Mutating an antibody Fv against an archaeal zinc-ribbon protein

The target is an archaeal DUF2116 family Zn-ribbon domain-containing protein: MNCEICGKSTDNYICDRCNRIMKKVIGEVGSDVWEKMDDCKYIYPMIRRVAEGDLRTQDVVNSILKGEID

The starting binder is an antibody Fv: VH: EVQLVESGGGLVKPGGSLRLSCAASGFPFEFYATHWVRQTPEKRLEWVATINHDGSKTYFPDSVKGRFTISRDNAKNSLYLQMNSLRAEDTAVYYCARKIRPGLLPSPDRMKVWGQGTTVTVSS VL: DIVMTQTPLSLSVTPGQPASISCKSSQRLELRDGKSYLNWYLQKPGQSPQLLIYYGSNRASGVPDRFSGSGSGTDFTLKISRVEAEDVGVYYCMQDLDLRLTFGGGTKVEIK

Numbering is sequential along each chain. Binder residues carry the label VH or VL, and unlabelled residues belong to the target. The site combines hydrophobic side chains (I14, M22, I26, W34) with acidic ones (D32, E35, D38). VH F31 and VH H53 cover the hydrophobic part, while VH K57, VH R101 and VL K35 pair with the acids. All structures and binding outcomes here are computed, not measured.

The first mutant combines N to Y at VH position 52 with L to R at VL position 31. It is predicted to be strongly affinity-enhancing. The tyrosine lies across S31, D32 and E35, hydrogen bonding to D32 where asparagine bonded to S31. The leucine had no lasting contact, but arginine reaches the K36 backbone and forms a salt bridge with D38, plausibly suiting this acidic surface. Both mutations are carried forward.

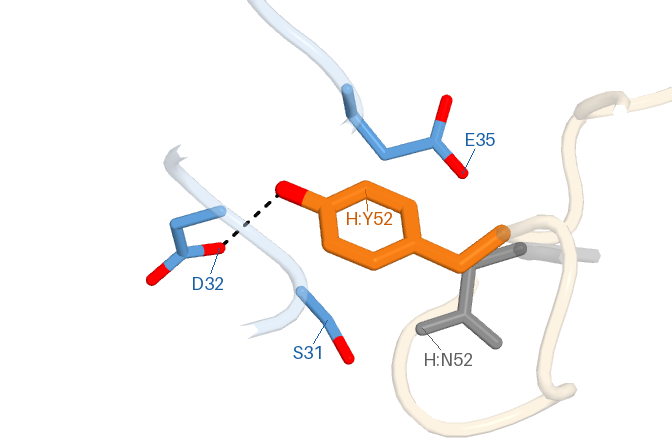
N to Y at VH position 52 beside S31, D32 and E35, with the old side chain gray, the new one orange and target residues blue. The close-ups each come from a single predicted structure, whose polar contacts are dashed; only those that persist from model to model count as bonds in the text.

With Y to N at VH position 52 and R to W at VH position 101, predicted binding deteriorates sharply relative to the best design so far. The mutant has no reliably modelled pose. VH R101 had paired with E35 and hydrogen bonded to the backbone of W34 and M37, which a rigid, uncharged indole probably cannot reproduce.

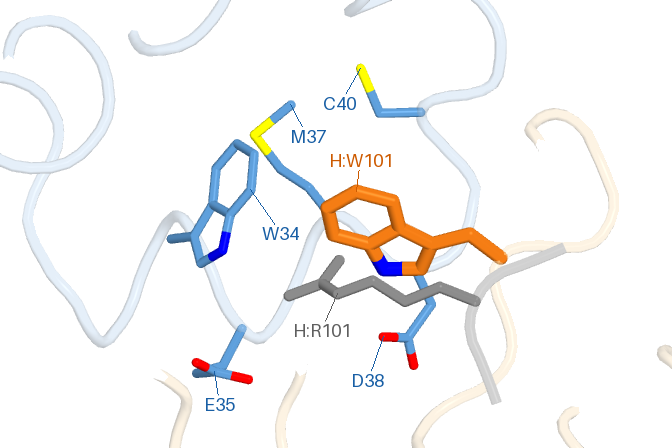
R to W at VH position 101, with W34, E35, M37 and D38.

The next mutant has Y to R at VH position 52, H to V at VH position 53 and R to G at VH position 110. In the prediction, it seems to bind far less strongly, and its placement is uncertain. The mutations remove the rings that lay against S31 and E35, along with the charge that paired with E4. Any of these losses could matter.

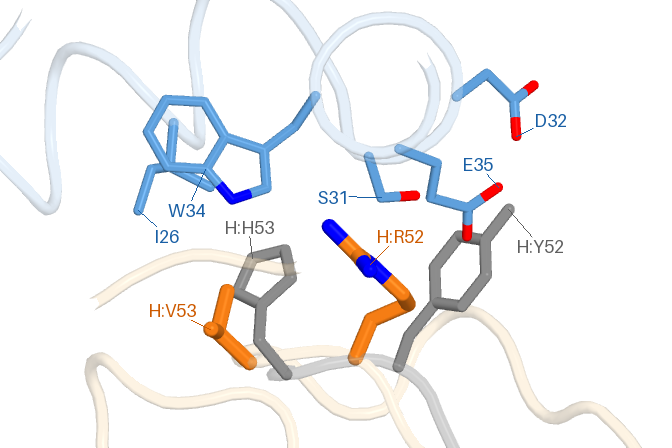
Y to R at VH position 52 and H to V at VH position 53, with I26, S31, D32, W34 and E35.

F to M at VH position 31, together with R to L at VL position 31, is expected to be highly detrimental to binding. Methionine still touches M22 and I26 but misses I14, which the phenyl ring reached. Leucine gives up the bonds to K36 and D38, so both hydrophobic and polar losses may contribute.

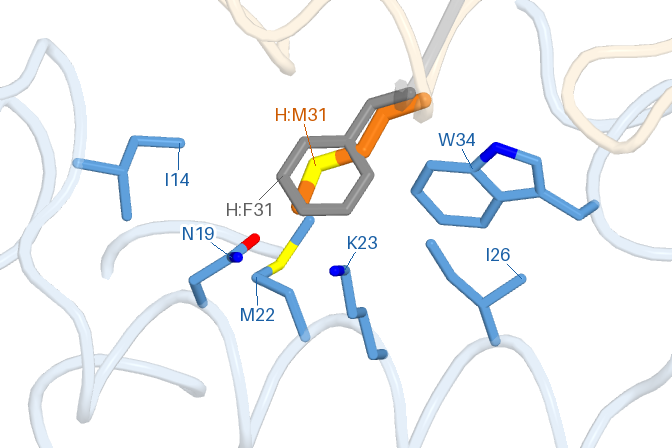
F to M at VH position 31, with I14, M22, I26 and W34.

Y to N at VH position 52 with Y to S at VL position 37 is flagged by the prediction as probably tighter than the best design so far. Asparagine trades the D32 hydrogen bond for one to S31, and serine only grazes D38, where tyrosine had rested. VH K99 now settles against D38, and VH G103 bonds backbone to backbone with D39. The smaller VL side chain may let CDR-H3, the third VH binding loop, sit closer. Both mutations are kept.

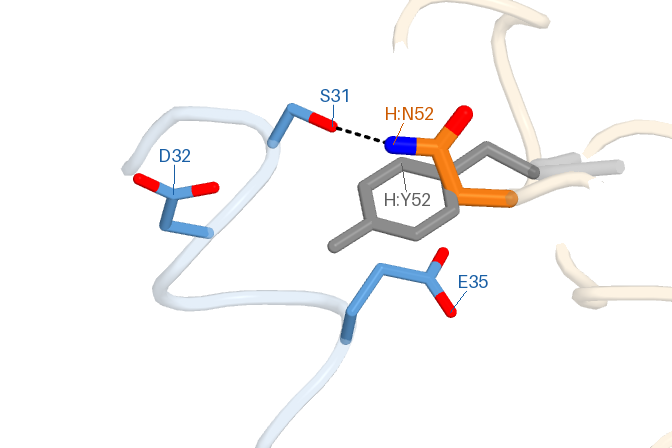
Y to N at VH position 52, with S31, D32 and E35.

Under N to L at VH position 52 and L to F at VH position 104, computed affinity moves steeply downward. Leucine stays against E35 but cannot hydrogen bond to S31, while phenylalanine meets C40 and Y44 as its predecessor did. The bond between the VH G103 and D39 backbones disappears, perhaps because the larger ring displaces the loop.

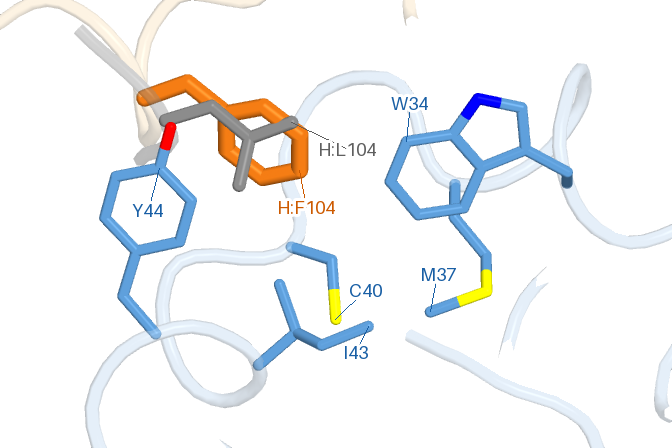
L to F at VH position 104, with W34, C40 and Y44.

The mutant with G to K at VH position 26 and D to S at VL position 33 is modelled as strongly affinity-lowering. Locally both look harmless: lysine gains contact with Y13, and serine removes a negative charge near D70. The cost may lie elsewhere, since VH H53 loses its packing against E35, VH K99 its packing against D38, and VH R101 its bond to M37.

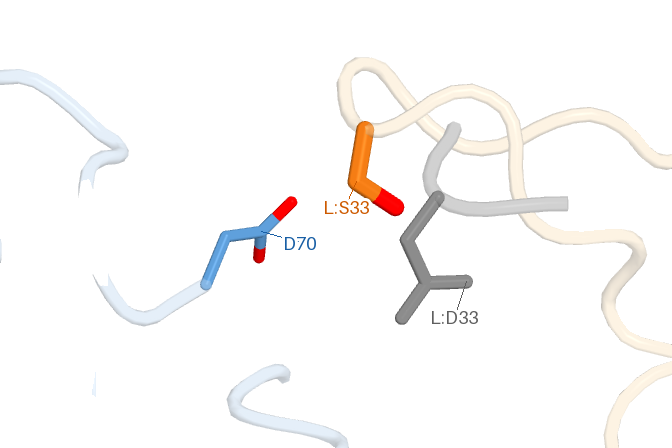
D to S at VL position 33, with D70.

For G to M at VH position 26 with P to H at VH position 102, predicted binding deteriorates greatly. Methionine adds contact with Y13, and histidine exchanges proline's contact with D39 for a backbone bond to C40. Neighbouring VH G103 loses its hydrogen bonding to D39, suggesting that the rigid proline helps hold the loop in shape.

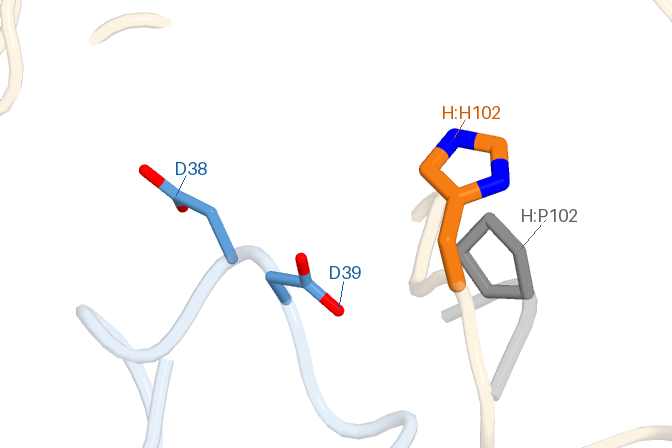
P to H at VH position 102, with D38 and D39.

Another mutant carries D to M at VH position 54, R to K at VH position 101 and L to I at VH position 104. As modelled, it seems to bind much less strongly, and no dependable pose emerges. Methionine is ill suited to aspartate's hydrogen bond with S31. Lysine lacks the branched group of arginine, which bonded to W34 and M37, and isoleucine alters the shape offered to C40 and Y44.

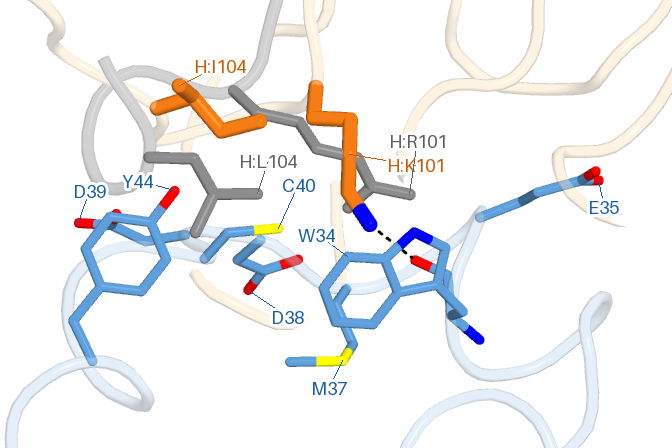
R to K at VH position 101 and L to I at VH position 104, with W34, M37, C40 and Y44.

F to L at VH position 27 plus S to Y at VH position 56 is predicted to be very detrimental. The backbone hydrogen bond from VH position 27 to Y13 fades to a marginal contact. Tyrosine loses serine's bond to S31 without finding another partner, so a short polar side chain may fit better there.

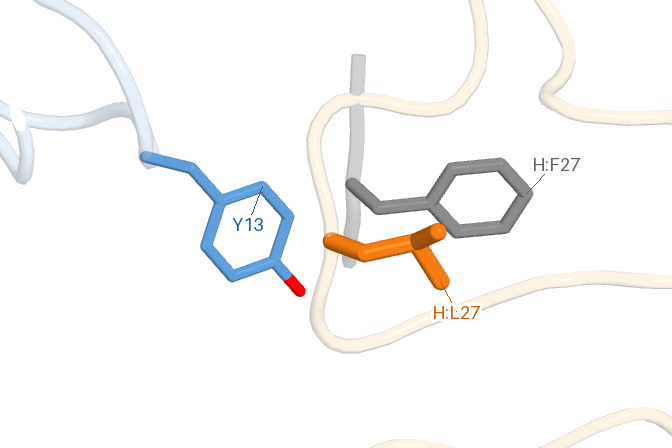
F to L at VH position 27, with Y13.

N to D at VH position 52 with H to P at VH position 53 is flagged in the prediction as probably far looser. The complex cannot be modelled with confidence. Aspartate would bring negative charge beside E35, and proline lacks both the imidazole and the backbone NH with which histidine can bond to that residue.

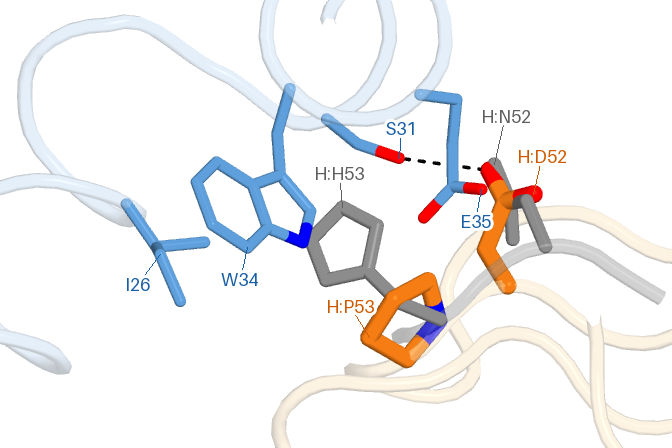
N to D at VH position 52 and H to P at VH position 53, with I26, S31, W34 and E35.

Under H to L at VH position 53 and I to V at VH position 100, predicted affinity falls a long way. Leucine keeps histidine's packing partners and backbone bond but loses the side-chain hydrogen bond to E35, and VH D54 loses its bond to S31. Valine, like isoleucine, only brushes D38. Filling the space at VH position 53 is perhaps not enough, although valine could also affect its own loop.

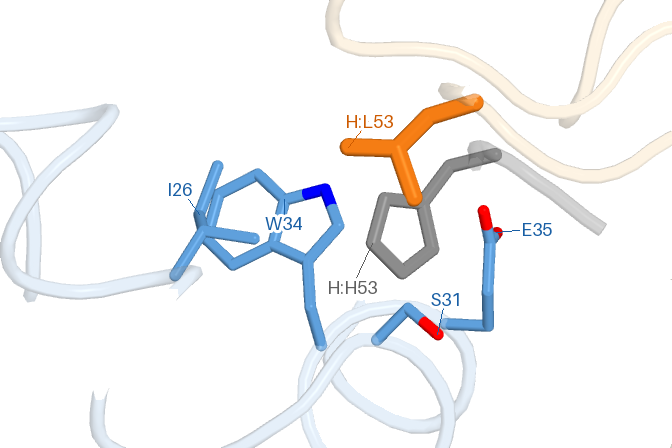
H to L at VH position 53, with I26, S31, W34 and E35.

A mutant with P to N at VH position 28, E to M at VH position 30 and F to P at VH position 31 is computed to be severely affinity-lowering. Its pose is unresolved. The replaced residues had covered Y13, I14, M22 and I26 and formed a salt bridge with K23, so the loop probably loses both hydrophobic fit and charge pairing.

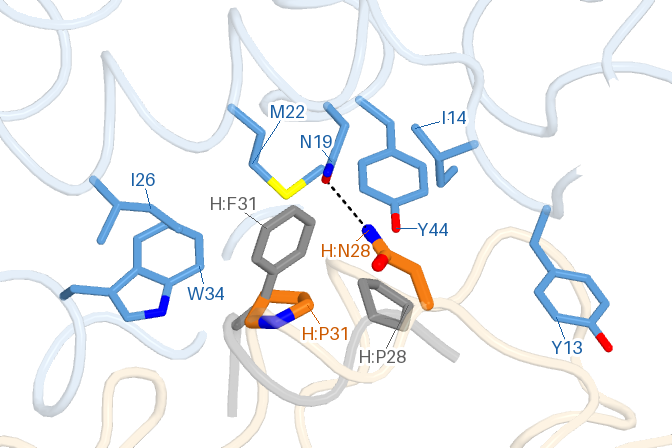
P to N at VH position 28 and F to P at VH position 31, with Y13, I14, M22 and I26.

With I to Y at VH position 100 and R to K at VH position 101, modelled binding deteriorates sharply. Tyrosine loses even isoleucine's faint contact with D38. Lysine keeps the bond to the M37 backbone but leaves W34 and C40 to lie against D38. This suggests that positive charge alone does not replace arginine's flat, hydrogen-bonding guanidinium group, though the tyrosine may share the cost.

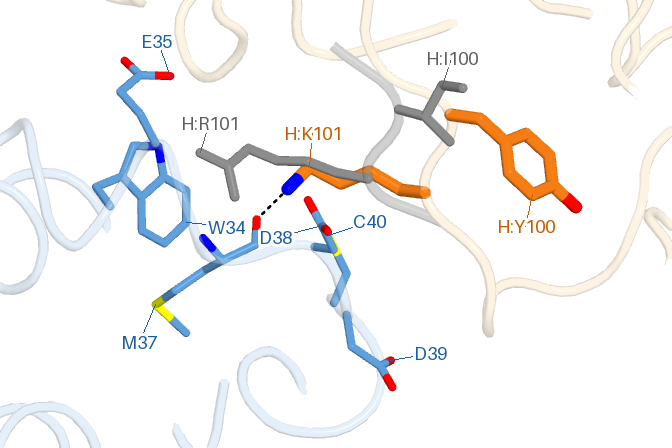
I to Y at VH position 100 and R to K at VH position 101, with W34, M37, D38 and C40.

The mutant pairing H to P at VH position 53 with R to T at VL position 31 seems, by prediction, to bind far less strongly. Proline touches only E35, whereas histidine also reached I26, S31 and W34. Short, neutral threonine forfeits arginine's salt bridges with D38 and D70. The whole pose shifts, as might follow from losing anchors on both chains.

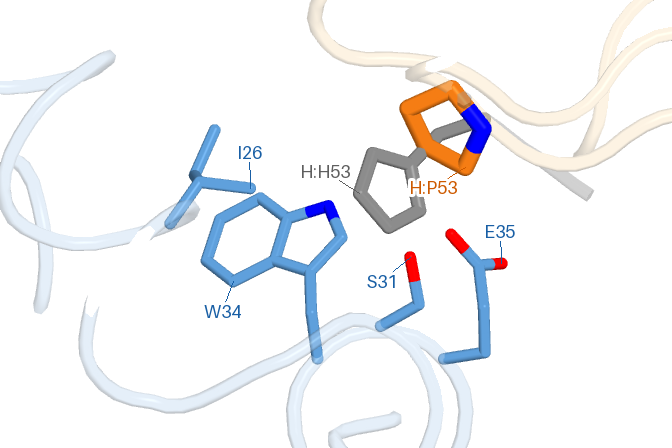
H to P at VH position 53, with I26, S31, W34 and E35.

R to L at VH position 101, L to F at VH position 104 and S to V at VL position 37 are together expected to be highly detrimental. No trustworthy pose is available to explain this. One likely contributor is that leucine's side chain cannot donate hydrogen bonds to the W34 and M37 backbone.

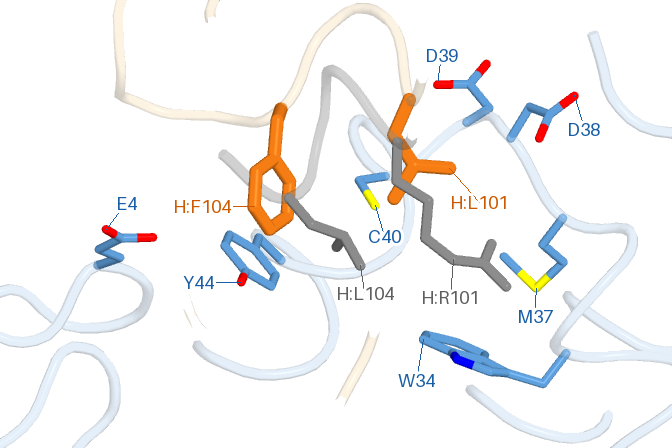
R to L at VH position 101 and L to F at VH position 104, with W34, M37, C40 and Y44.

D to E at VH position 54, I to L at VH position 100 and P to G at VH position 106 are flagged by the prediction as probably much looser, with no settled pose. Of the old residues only aspartate had a firm contact, with S31, so contacts explain little. Glutamate may be too long for that bond, and glycine may make CDR-H3 too flexible.

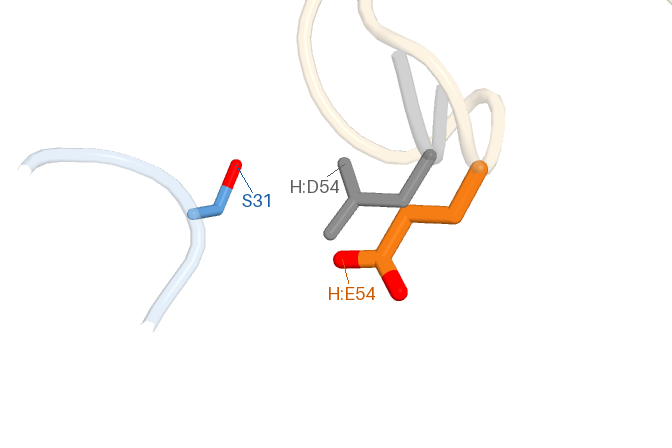
D to E at VH position 54 near S31, with the mutant laid onto the earlier design's pose.

Under Y to F at VH position 32, N to Y at VH position 52 and G to A at VH position 103, predicted affinity moves upward. Phenylalanine just reaches E35, where its predecessor had no steady contact, and VH Y52 regains the broad contact and hydrogen bond with D32. Alanine loses glycine's bond to the D39 backbone but still hydrogen bonds to that residue, and it rests against D39 and K41. VH P106 now meets E4 and Y44. The added packing may outweigh the loss of the VH K99 salt bridge with D38 and the VH R101 bond to M37. All three mutations are kept.

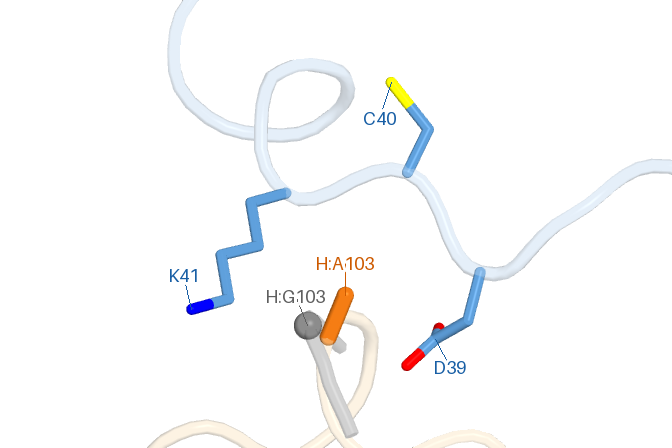
G to A at VH position 103, with D39, C40 and K41.

This mutant is the best design overall: VH: EVQLVESGGGLVKPGGSLRLSCAASGFPFEFFATHWVRQTPEKRLEWVATIYHDGSKTYFPDSVKGRFTISRDNAKNSLYLQMNSLRAEDTAVYYCARKIRPALLPSPDRMKVWGQGTTVTVSS VL: DIVMTQTPLSLSVTPGQPASISCKSSQRLERRDGKSSLNWYLQKPGQSPQLLIYYGSNRASGVPDRFSGSGSGTDFTLKISRVEAEDVGVYYCMQDLDLRLTFGGGTKVEIK

It differs from the start in having VH F32, VH Y52, VH A103, VL R31 and VL S37. It is predicted to bind far better, with a confidently modelled interface.

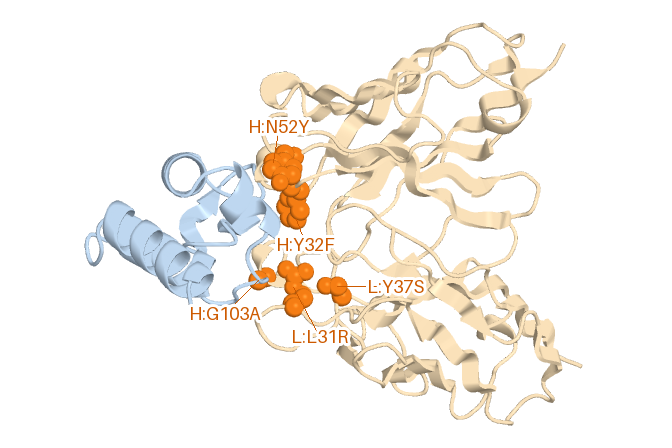
The final complex, with the target pale blue, the binder pale orange and side chains that differ from the start as orange spheres.

Because every mutant combines mutations, the preferences at single positions are inferences. The predictions favor a core of phenylalanine at VH position 31 over I14, M22 and I26, histidine at VH position 53 to combine packing with a hydrogen bond to E35, and arginine at VH position 101 against W34 and its backbone. Around it they favor complementary charges, with VL R31 facing D38 and VH E30 facing K23, and short polar residues at VH positions 54 and 56 for S31.

VH position 52 accommodates tyrosine or asparagine, both able to hydrogen bond. The favored designs also have small residues at VH position 103 and VL position 37, leucine at VH position 104 against Y44, and prolines at VH positions 102 and 106. The predictions disfavor proline in place of the core rings and the removal of hydrogen bond donors facing the acidic stretch. They also counsel caution with apparently conservative exchanges, such as R to K at VH position 101, which keep the charge but alter the shape.